The starting design is a 72-residue minibinder that lies along a strand of its target, a transglutaminase-like cysteine peptidase from uncultured Mailhella sp.

Target sequence: MDLKKQQNWLSAMERNRKKPIFFDEKRFNSSTLWKDLKSRAAGRPLREQLNIVNRFWNLWPYRTDKEVYGKADYWAAPYEFLARSGDCEDYCIIKYYTLKELGVSVENMRIVVVRETIRNIGHAILAVYDGDDVYILDNLSDAVRPMERVRNYVPQFSVNEKHRWVHVKARR

Starting design: QEIDVPLRVTKKGNGSYSFEAYLRPEGSRRSRIVTSRSMERLLKRLRKYLDDDDVEEVREAFREMLREEERR

Predicted structure:
Amino acid sequence: MDLKKQQNWLSAMERNRKKPIFFDEKRFNSSTLWKDLKSRAAGRPLREQLNIVNRFWNLWPYRTDKEVYGKADYWAAPYEFLARSGDCEDYCIIKYYTLKELGVSVENMRIVVVRETIRNIGHAILAVYDGDDVYILDNLSDAVRPMERVRNYVPQFSVNEKHRWVHVKARR
Amino acid sequence: QEIDVPLRVTKKGNGSYSFEAYLRPEGSRRSRIVTSRSMERLLKRLRKYLDDDDVEEVREAFREMLREEERR
């Protein structure tokens, strides 16, 4: 599980590096959506940026990776998500790169693969660190909540552009 | 009373490895980072916070992460 998801993430990063059309105004100049998003979010406190970015992308249509790519677990680069939509990890990826463009350090962001315990399904969320606080951006919730209030997600694996983490659930 | 323990393995410039485990002590919002260049020393330190079964799970996770790092 973790090795395959790490490979998917690395591939999505590489495709975004080669075709960063989301943030290249010459290639993305018809997107009044980005200009509007940037004007609303830039320069605001982090918590406001998170709320704005999370709500903005949560309005984008949801599609399963199987419906769009014929694969159960495809991690889309932002330009692919813009064109074809995607599922939970794809929302995380475009939110990650949106926040990066707004000035949020990659050191403070992690895409977290979780087990959702009520339905017992795989899911993905974006964790954003602000000192000792951690906020969760989730395509299933327009509210950006502190991590301690999100109790039905068990972290398994997380990544950012610099590092990866394996999460062990321990009993004390 | 289950807690999340994120683990990281980093390959250093001299070819050695650094092992990290992130622990959040009960009642604290602040994570403590336990770091060692020796997996066994780190696991020994973790026994202060985790039982033997959990420490073995961490050991196996580090071993898998090392195998993945060596394939990169």

All structures and effects on binding described here are computed, not measured.

The binder's first strand pairs with the target through backbone hydrogen bonds: binder Ile3, Val5 and Leu7 meet target Ala170, Val168 and Val166, respectively. The binder's second helix covers the same nonpolar target residues, and its Glu68 and Glu69 form salt bridges with target Arg164. In a binder loop, Arg29 and Arg30 reach an acidic target patch of Asp132, Asp133 and Glu148. Substitutions always refer to the binder, and each variant is made from, and compared with, the running best.

L7Y/E57Q is predicted to weaken binding greatly. Leu7 in the first strand and Glu57 in the second helix both rest against target Val168 beforehand, but the variant cannot be placed reliably on the target. Tyrosine may be too bulky here, though the paired substitutions leave the cause open.

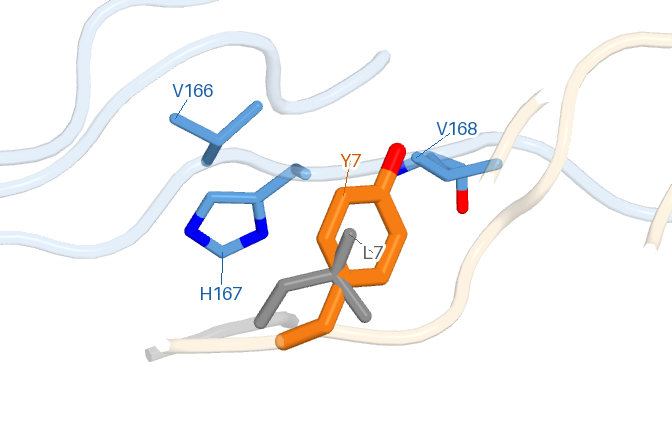
L7Y, with the variant laid onto the earlier pose, near target Val166, His167 and Val168 (old side chain gray, new orange, target blue). The close-ups each come from a single predicted structure, whose polar contacts are dashed; the discussion ignores those that don't recur across predictions.

P6S/D51N is predicted to be beneficial and becomes the running best. Ser6 keeps proline's contacts with target Trp165 and His167 and adds a hydrogen bond to target Arg110. Loop residue Asn51 makes a backbone hydrogen bond with target Arg171, where aspartate had no lasting contact. Binder Asp4 also trades target Pro155 and His167 for a salt bridge with Lys169. Serine generally suits a strand better than proline, but either substitution could account for the gain.

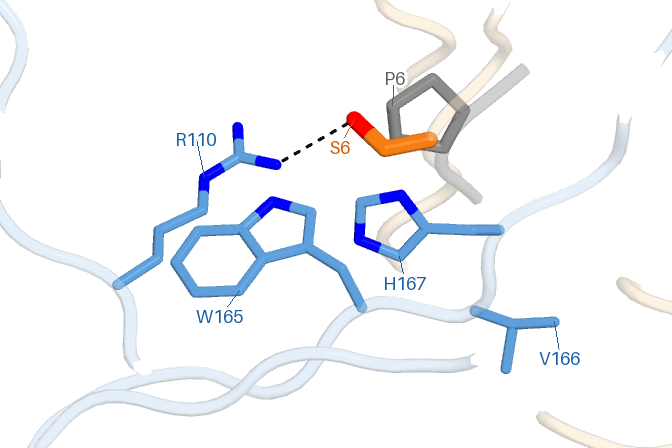
P6S beside target Arg110, Trp165, Val166 and His167.

I3L is predicted to weaken binding. Like isoleucine, leucine bonds to the backbone of target Ala170 and lies against Arg172. Elsewhere, however, binder Leu50 leaves target Ala170 and binder Asn51 loses its new hydrogen bond, among other changes. Isoleucine's beta-branched shape may hold this end of the strand and the nearby loop in place better.

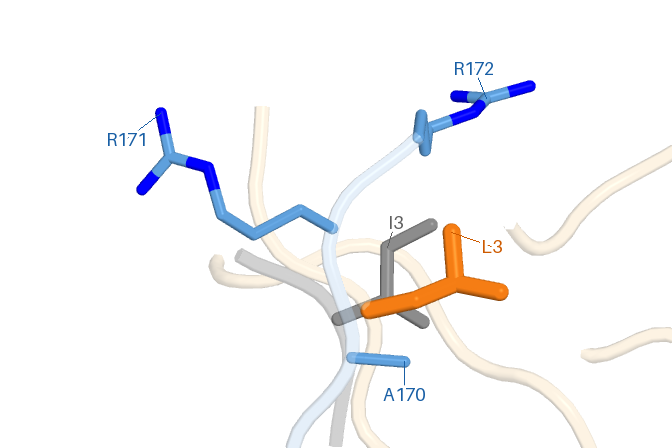
I3L beside target Ala170, Arg171 and Arg172.

With S28R, the design is predicted to bind far more weakly. Both side chains only graze target Glu148, so the added charge finds no salt bridge. Meanwhile binder Arg24 loses its bonds to target Asp132 and Glu148, and binder Glu26 its salt bridge with target Lys169. Another arginine in this already basic loop may disturb its arrangement.

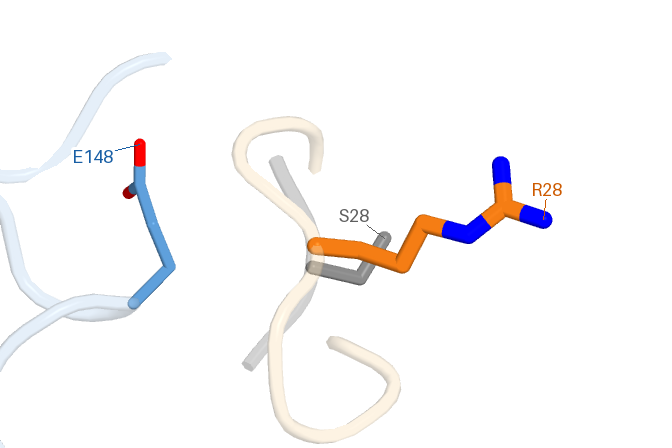
S28R near target Glu148.

D4Q is predicted to be strongly deleterious. The strand's aspartate forms a salt bridge with target Lys169, whereas neutral glutamine rests against target Pro155 instead. Losing the charge pair is a plausible cause.

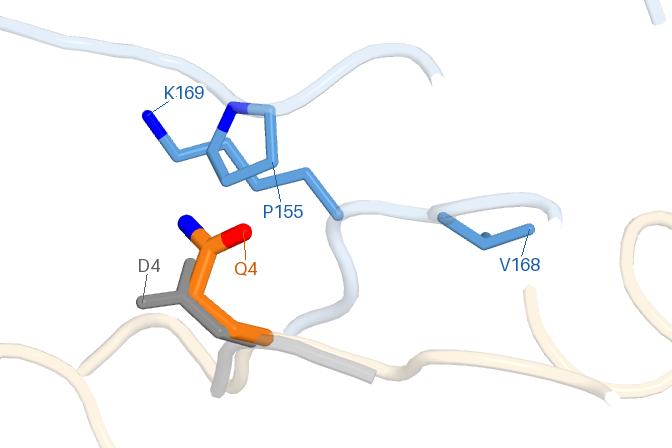
D4Q with target Pro155, Val168 and Lys169.

D54K is predicted to weaken binding sharply. Asp54, in the second helix, sits against target Ala170 and hydrogen-bonds to the backbone of Arg171; with lysine, no dependable binding arrangement emerges. Lysine cannot accept a hydrogen bond through its side chain, and its charge is probably unwelcome beside this basic stretch of the target.

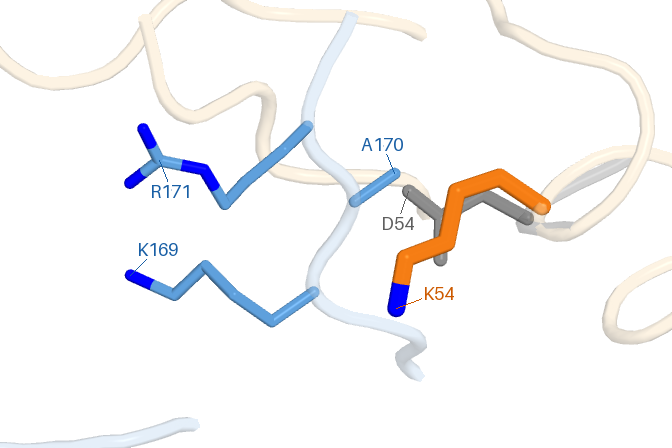
D54K near target Lys169, Ala170 and Arg171.

V58I is predicted to strengthen binding and is carried forward. This helix position only brushes target Val168 before and after, and binder Ile3 loses contact with target Arg172, so the contacts do not explain the gain. The extra carbon might fill space between the binder's helix and strand.

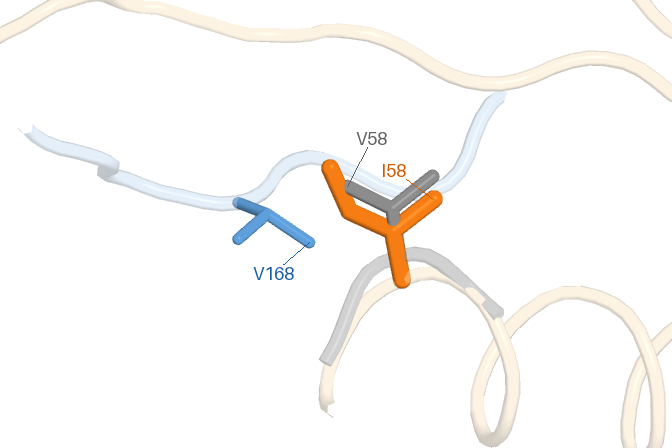
V58I near target Val168.

The L7Q variant is predicted to bind much more weakly. The backbone hydrogen bond to target Val166 survives, but contacts shift elsewhere, including loss of the salt bridge from binder Asp4 to target Lys169. A polar amide probably fits poorly beside the target's valines, where leucine may help seat the strand.

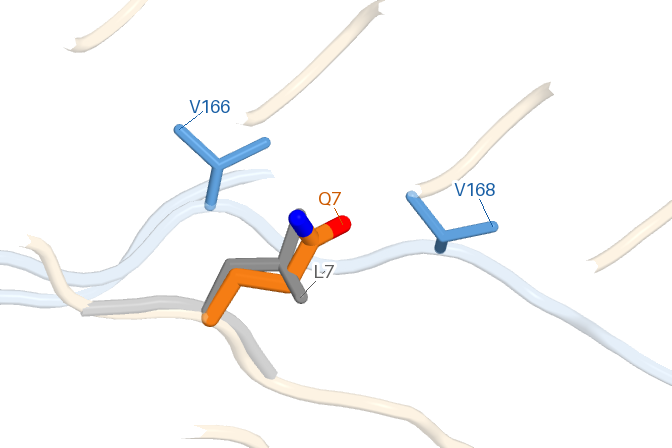
L7Q beside target Val166 and Val168.

R72Q is predicted to be neutral, and arginine stays. The binder's last residue lies near the like charge of target Arg164, while glutamine makes no lasting contact. Any repulsion seems to matter little at a chain end that is probably mobile.

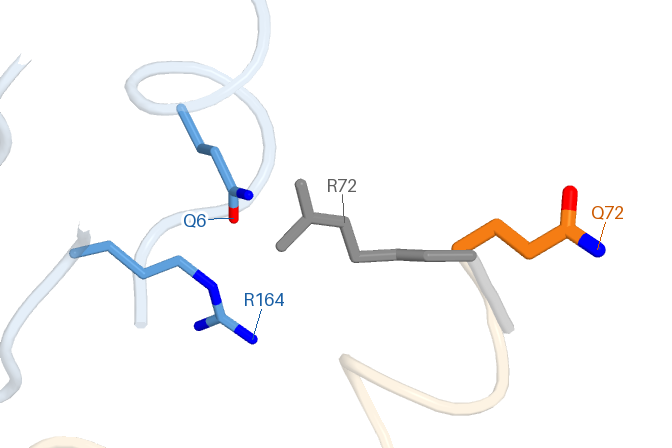
R72Q near target Gln6 and Arg164.

For D4Y, the prediction is much weaker binding. Tyrosine contacts target Met147, Pro155 and His167 and hydrogen-bonds to the histidine, but gives up the salt bridge with Lys169. Binder Glu2 picks up that lysine, while binder Ser6 loses contact with target Trp165 and His167. The added surface apparently cannot replace a small acid at this position.

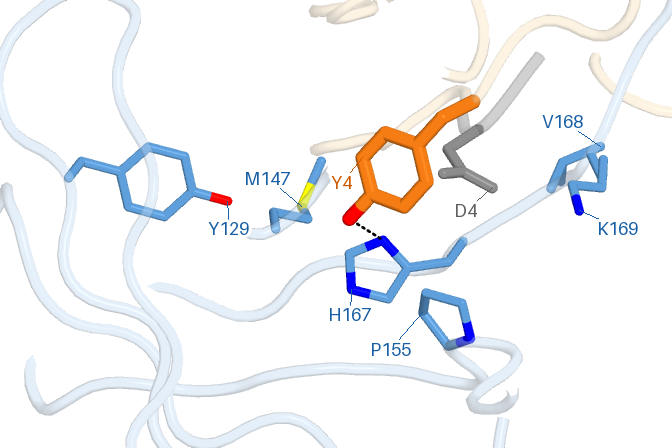
D4Y among target Tyr129, Met147, Pro155, His167, Val168 and Lys169.

L7A/E26D is predicted to be deleterious. Ala7 keeps the backbone bond to target Val166, and loop residue Asp26 keeps glutamate's salt bridge with target Lys169. Binder Ile58 and Ala61 now touch target Val168 and Val166, respectively, as if the helix were settling into vacated space. Lost nonpolar bulk at position 7 could explain the result, but the shorter acid may contribute too.

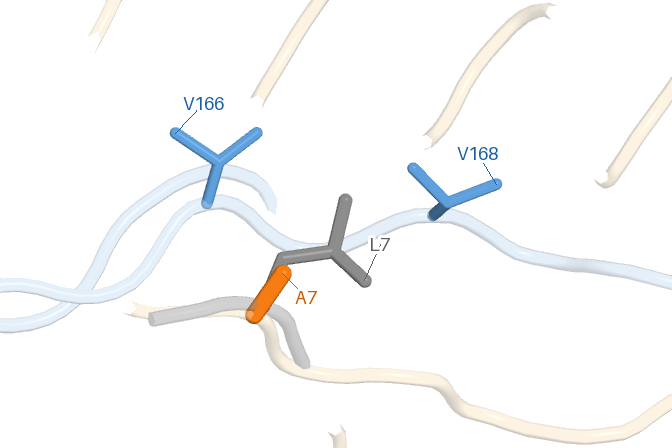
L7A beside target Val166 and Val168.

V5Y is predicted to weaken binding severely. In the middle of the paired strand, Val5 meets target Val168 through both backbone and side chain. The tyrosine variant has no well-defined placement, suggesting that this spot lacks room for a ring.

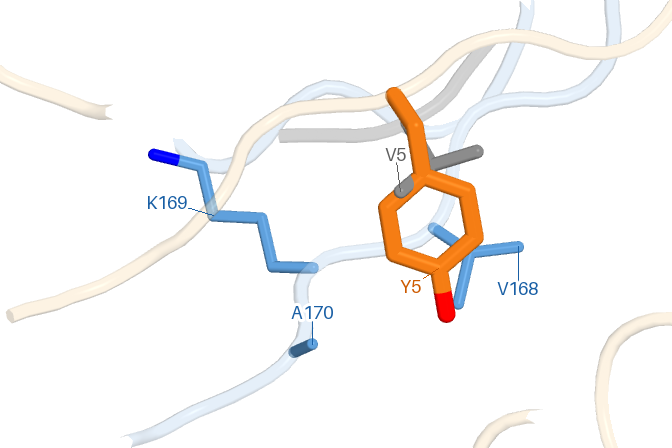
V5Y near target Val168, Lys169 and Ala170.

With S6E, binding is predicted to weaken. Glutamate turns serine's hydrogen bond with target Arg110 into a salt bridge and stays against His167, but loses Trp165. Binder Arg24 and Glu26 also let go of target Asp132 and Lys169, respectively. The longer side chain may gain its charge pair at the expense of the surrounding fit.

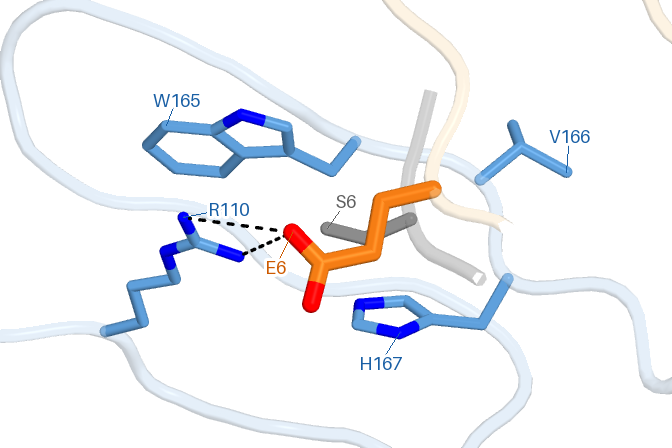
S6E beside target Arg110, Trp165, Val166 and His167.

The R29N variant is predicted to bind more tightly and becomes the running best. Arginine forms a salt bridge with target Asp133 and leans on Glu148, whereas asparagine only skims these residues and Asp132. The contacts therefore offer no direct explanation. Asparagine may suit the loop's shape or ease the crowding of its positive charges.

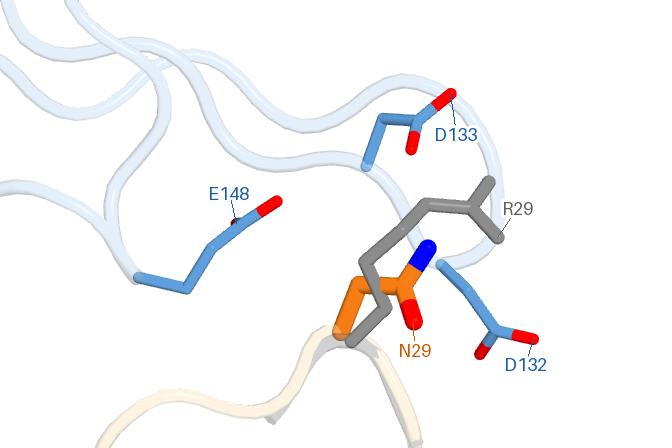
R29N near target Asp132, Asp133 and Glu148.

D4S/E69V is predicted to be highly deleterious. Ser4 gives up the salt bridge with target Lys169 and hardly reaches Val168, while Val69 in the second helix drops the salt bridge with target Arg164. Binder Glu26 also loses target Lys169. The result agrees with the other replacements of Asp4, although its share of the loss cannot be separated.

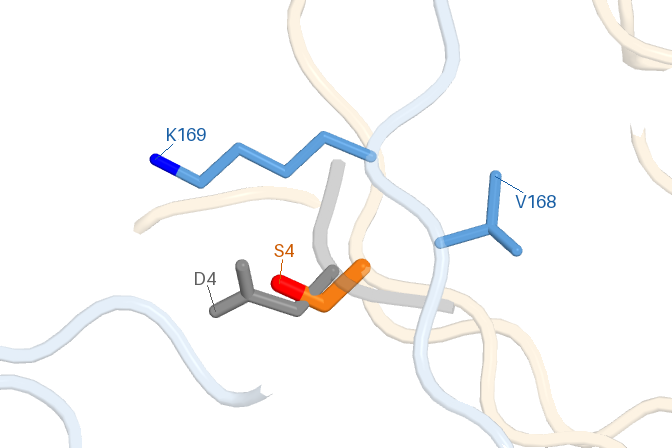
D4S near target Val168 and Lys169.

N29K is predicted to weaken binding. Lysine restores the salt bridge with target Asp133 and the contact with Glu148, while binder Ser31 loses its hydrogen bond to target Asp132. Both long, basic residues thus trail asparagine here, suggesting that this exposed salt bridge does not repay its cost to the loop.

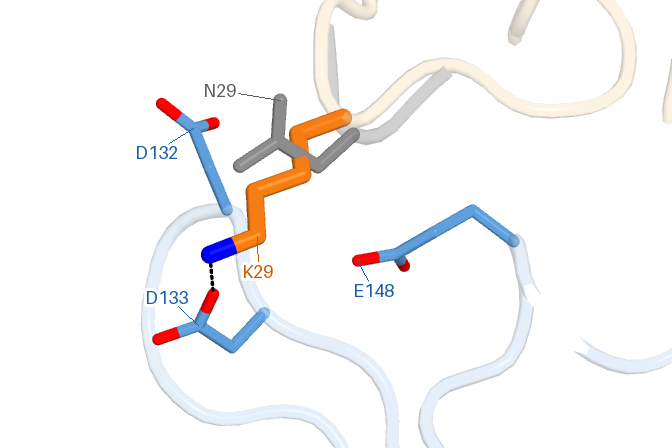
N29K near target Asp132, Asp133 and Glu148.

F62L is predicted to leave binding about unchanged and is not kept. Neither side chain at this helix position stays in contact with the target, and leucine preserves the nonpolar character.

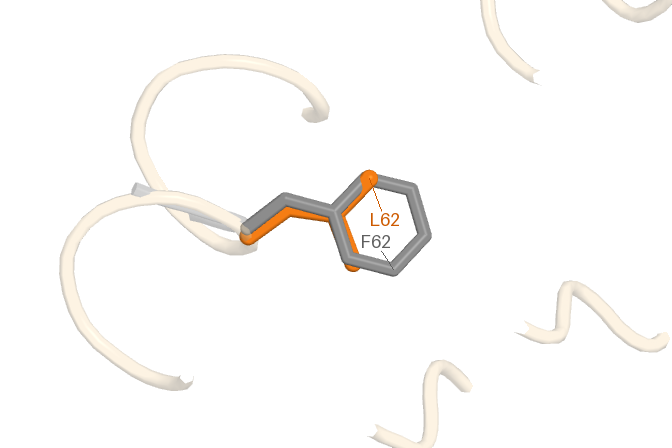
F62L, with no target residue close enough to draw.

E60R is predicted to be neutral, so glutamate remains. Neither residue at this position in the second helix engages the target, which probably explains why a charge reversal is tolerated.

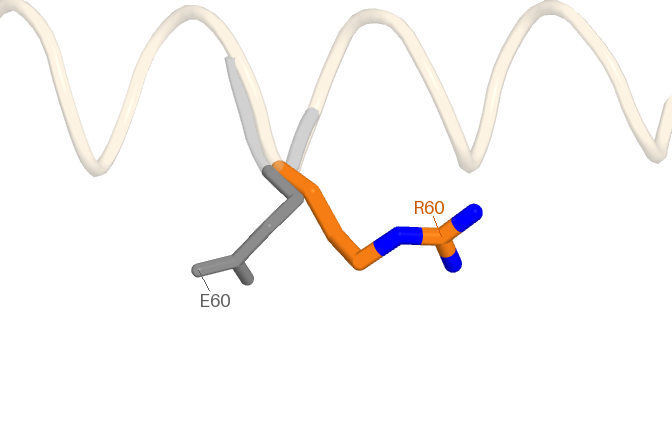
E60R, with no target residue near enough to show.

The best design overall carries P6S/R29N/D51N/V58I and is predicted to bind far more tightly than the start, with a confidently modelled interface.

Final design: QEIDVSLRVTKKGNGSYSFEAYLRPEGSNRSRIVTSRSMERLLKRLRKYLNDDDVEEIREAFREMLREEERR

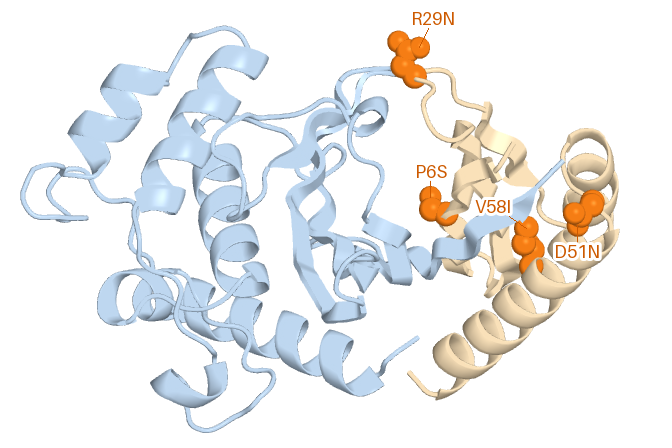
The final complex, with the target pale blue, the binder pale orange and side chains that differ from the start as orange spheres.

For this target, the predictions favor a binder strand paired with target Val166, Val168 and Ala170, with compact nonpolar side chains: isoleucine at binder position 3, valine at 5 and leucine at 7. Between them, they favor aspartate at 4 for target Lys169, and serine over glutamate at 6, beside target Arg110, Trp165 and His167. In the second helix, the preferred design has Asp54 against target Arg171, Ile58 and Met65 over the target's valines, and Glu68 and Glu69 at target Arg164, although positions 65, 68 and 69 are not tested alone. In the loops, asparagine is preferred at 29, and Asn51 is supported only together with Ser6.

The predictions argue against aromatic rings at binder positions 4, 5 and probably 7, a polar residue at 7, loss of the acid at 4, and positive charge at 28, 29 or 54. Positions 60, 62 and 72 tolerate the substitutions tried. A new salt bridge or a larger contact surface does not by itself improve predicted binding, and the fit of the paired strand and its neighbors appears to matter more.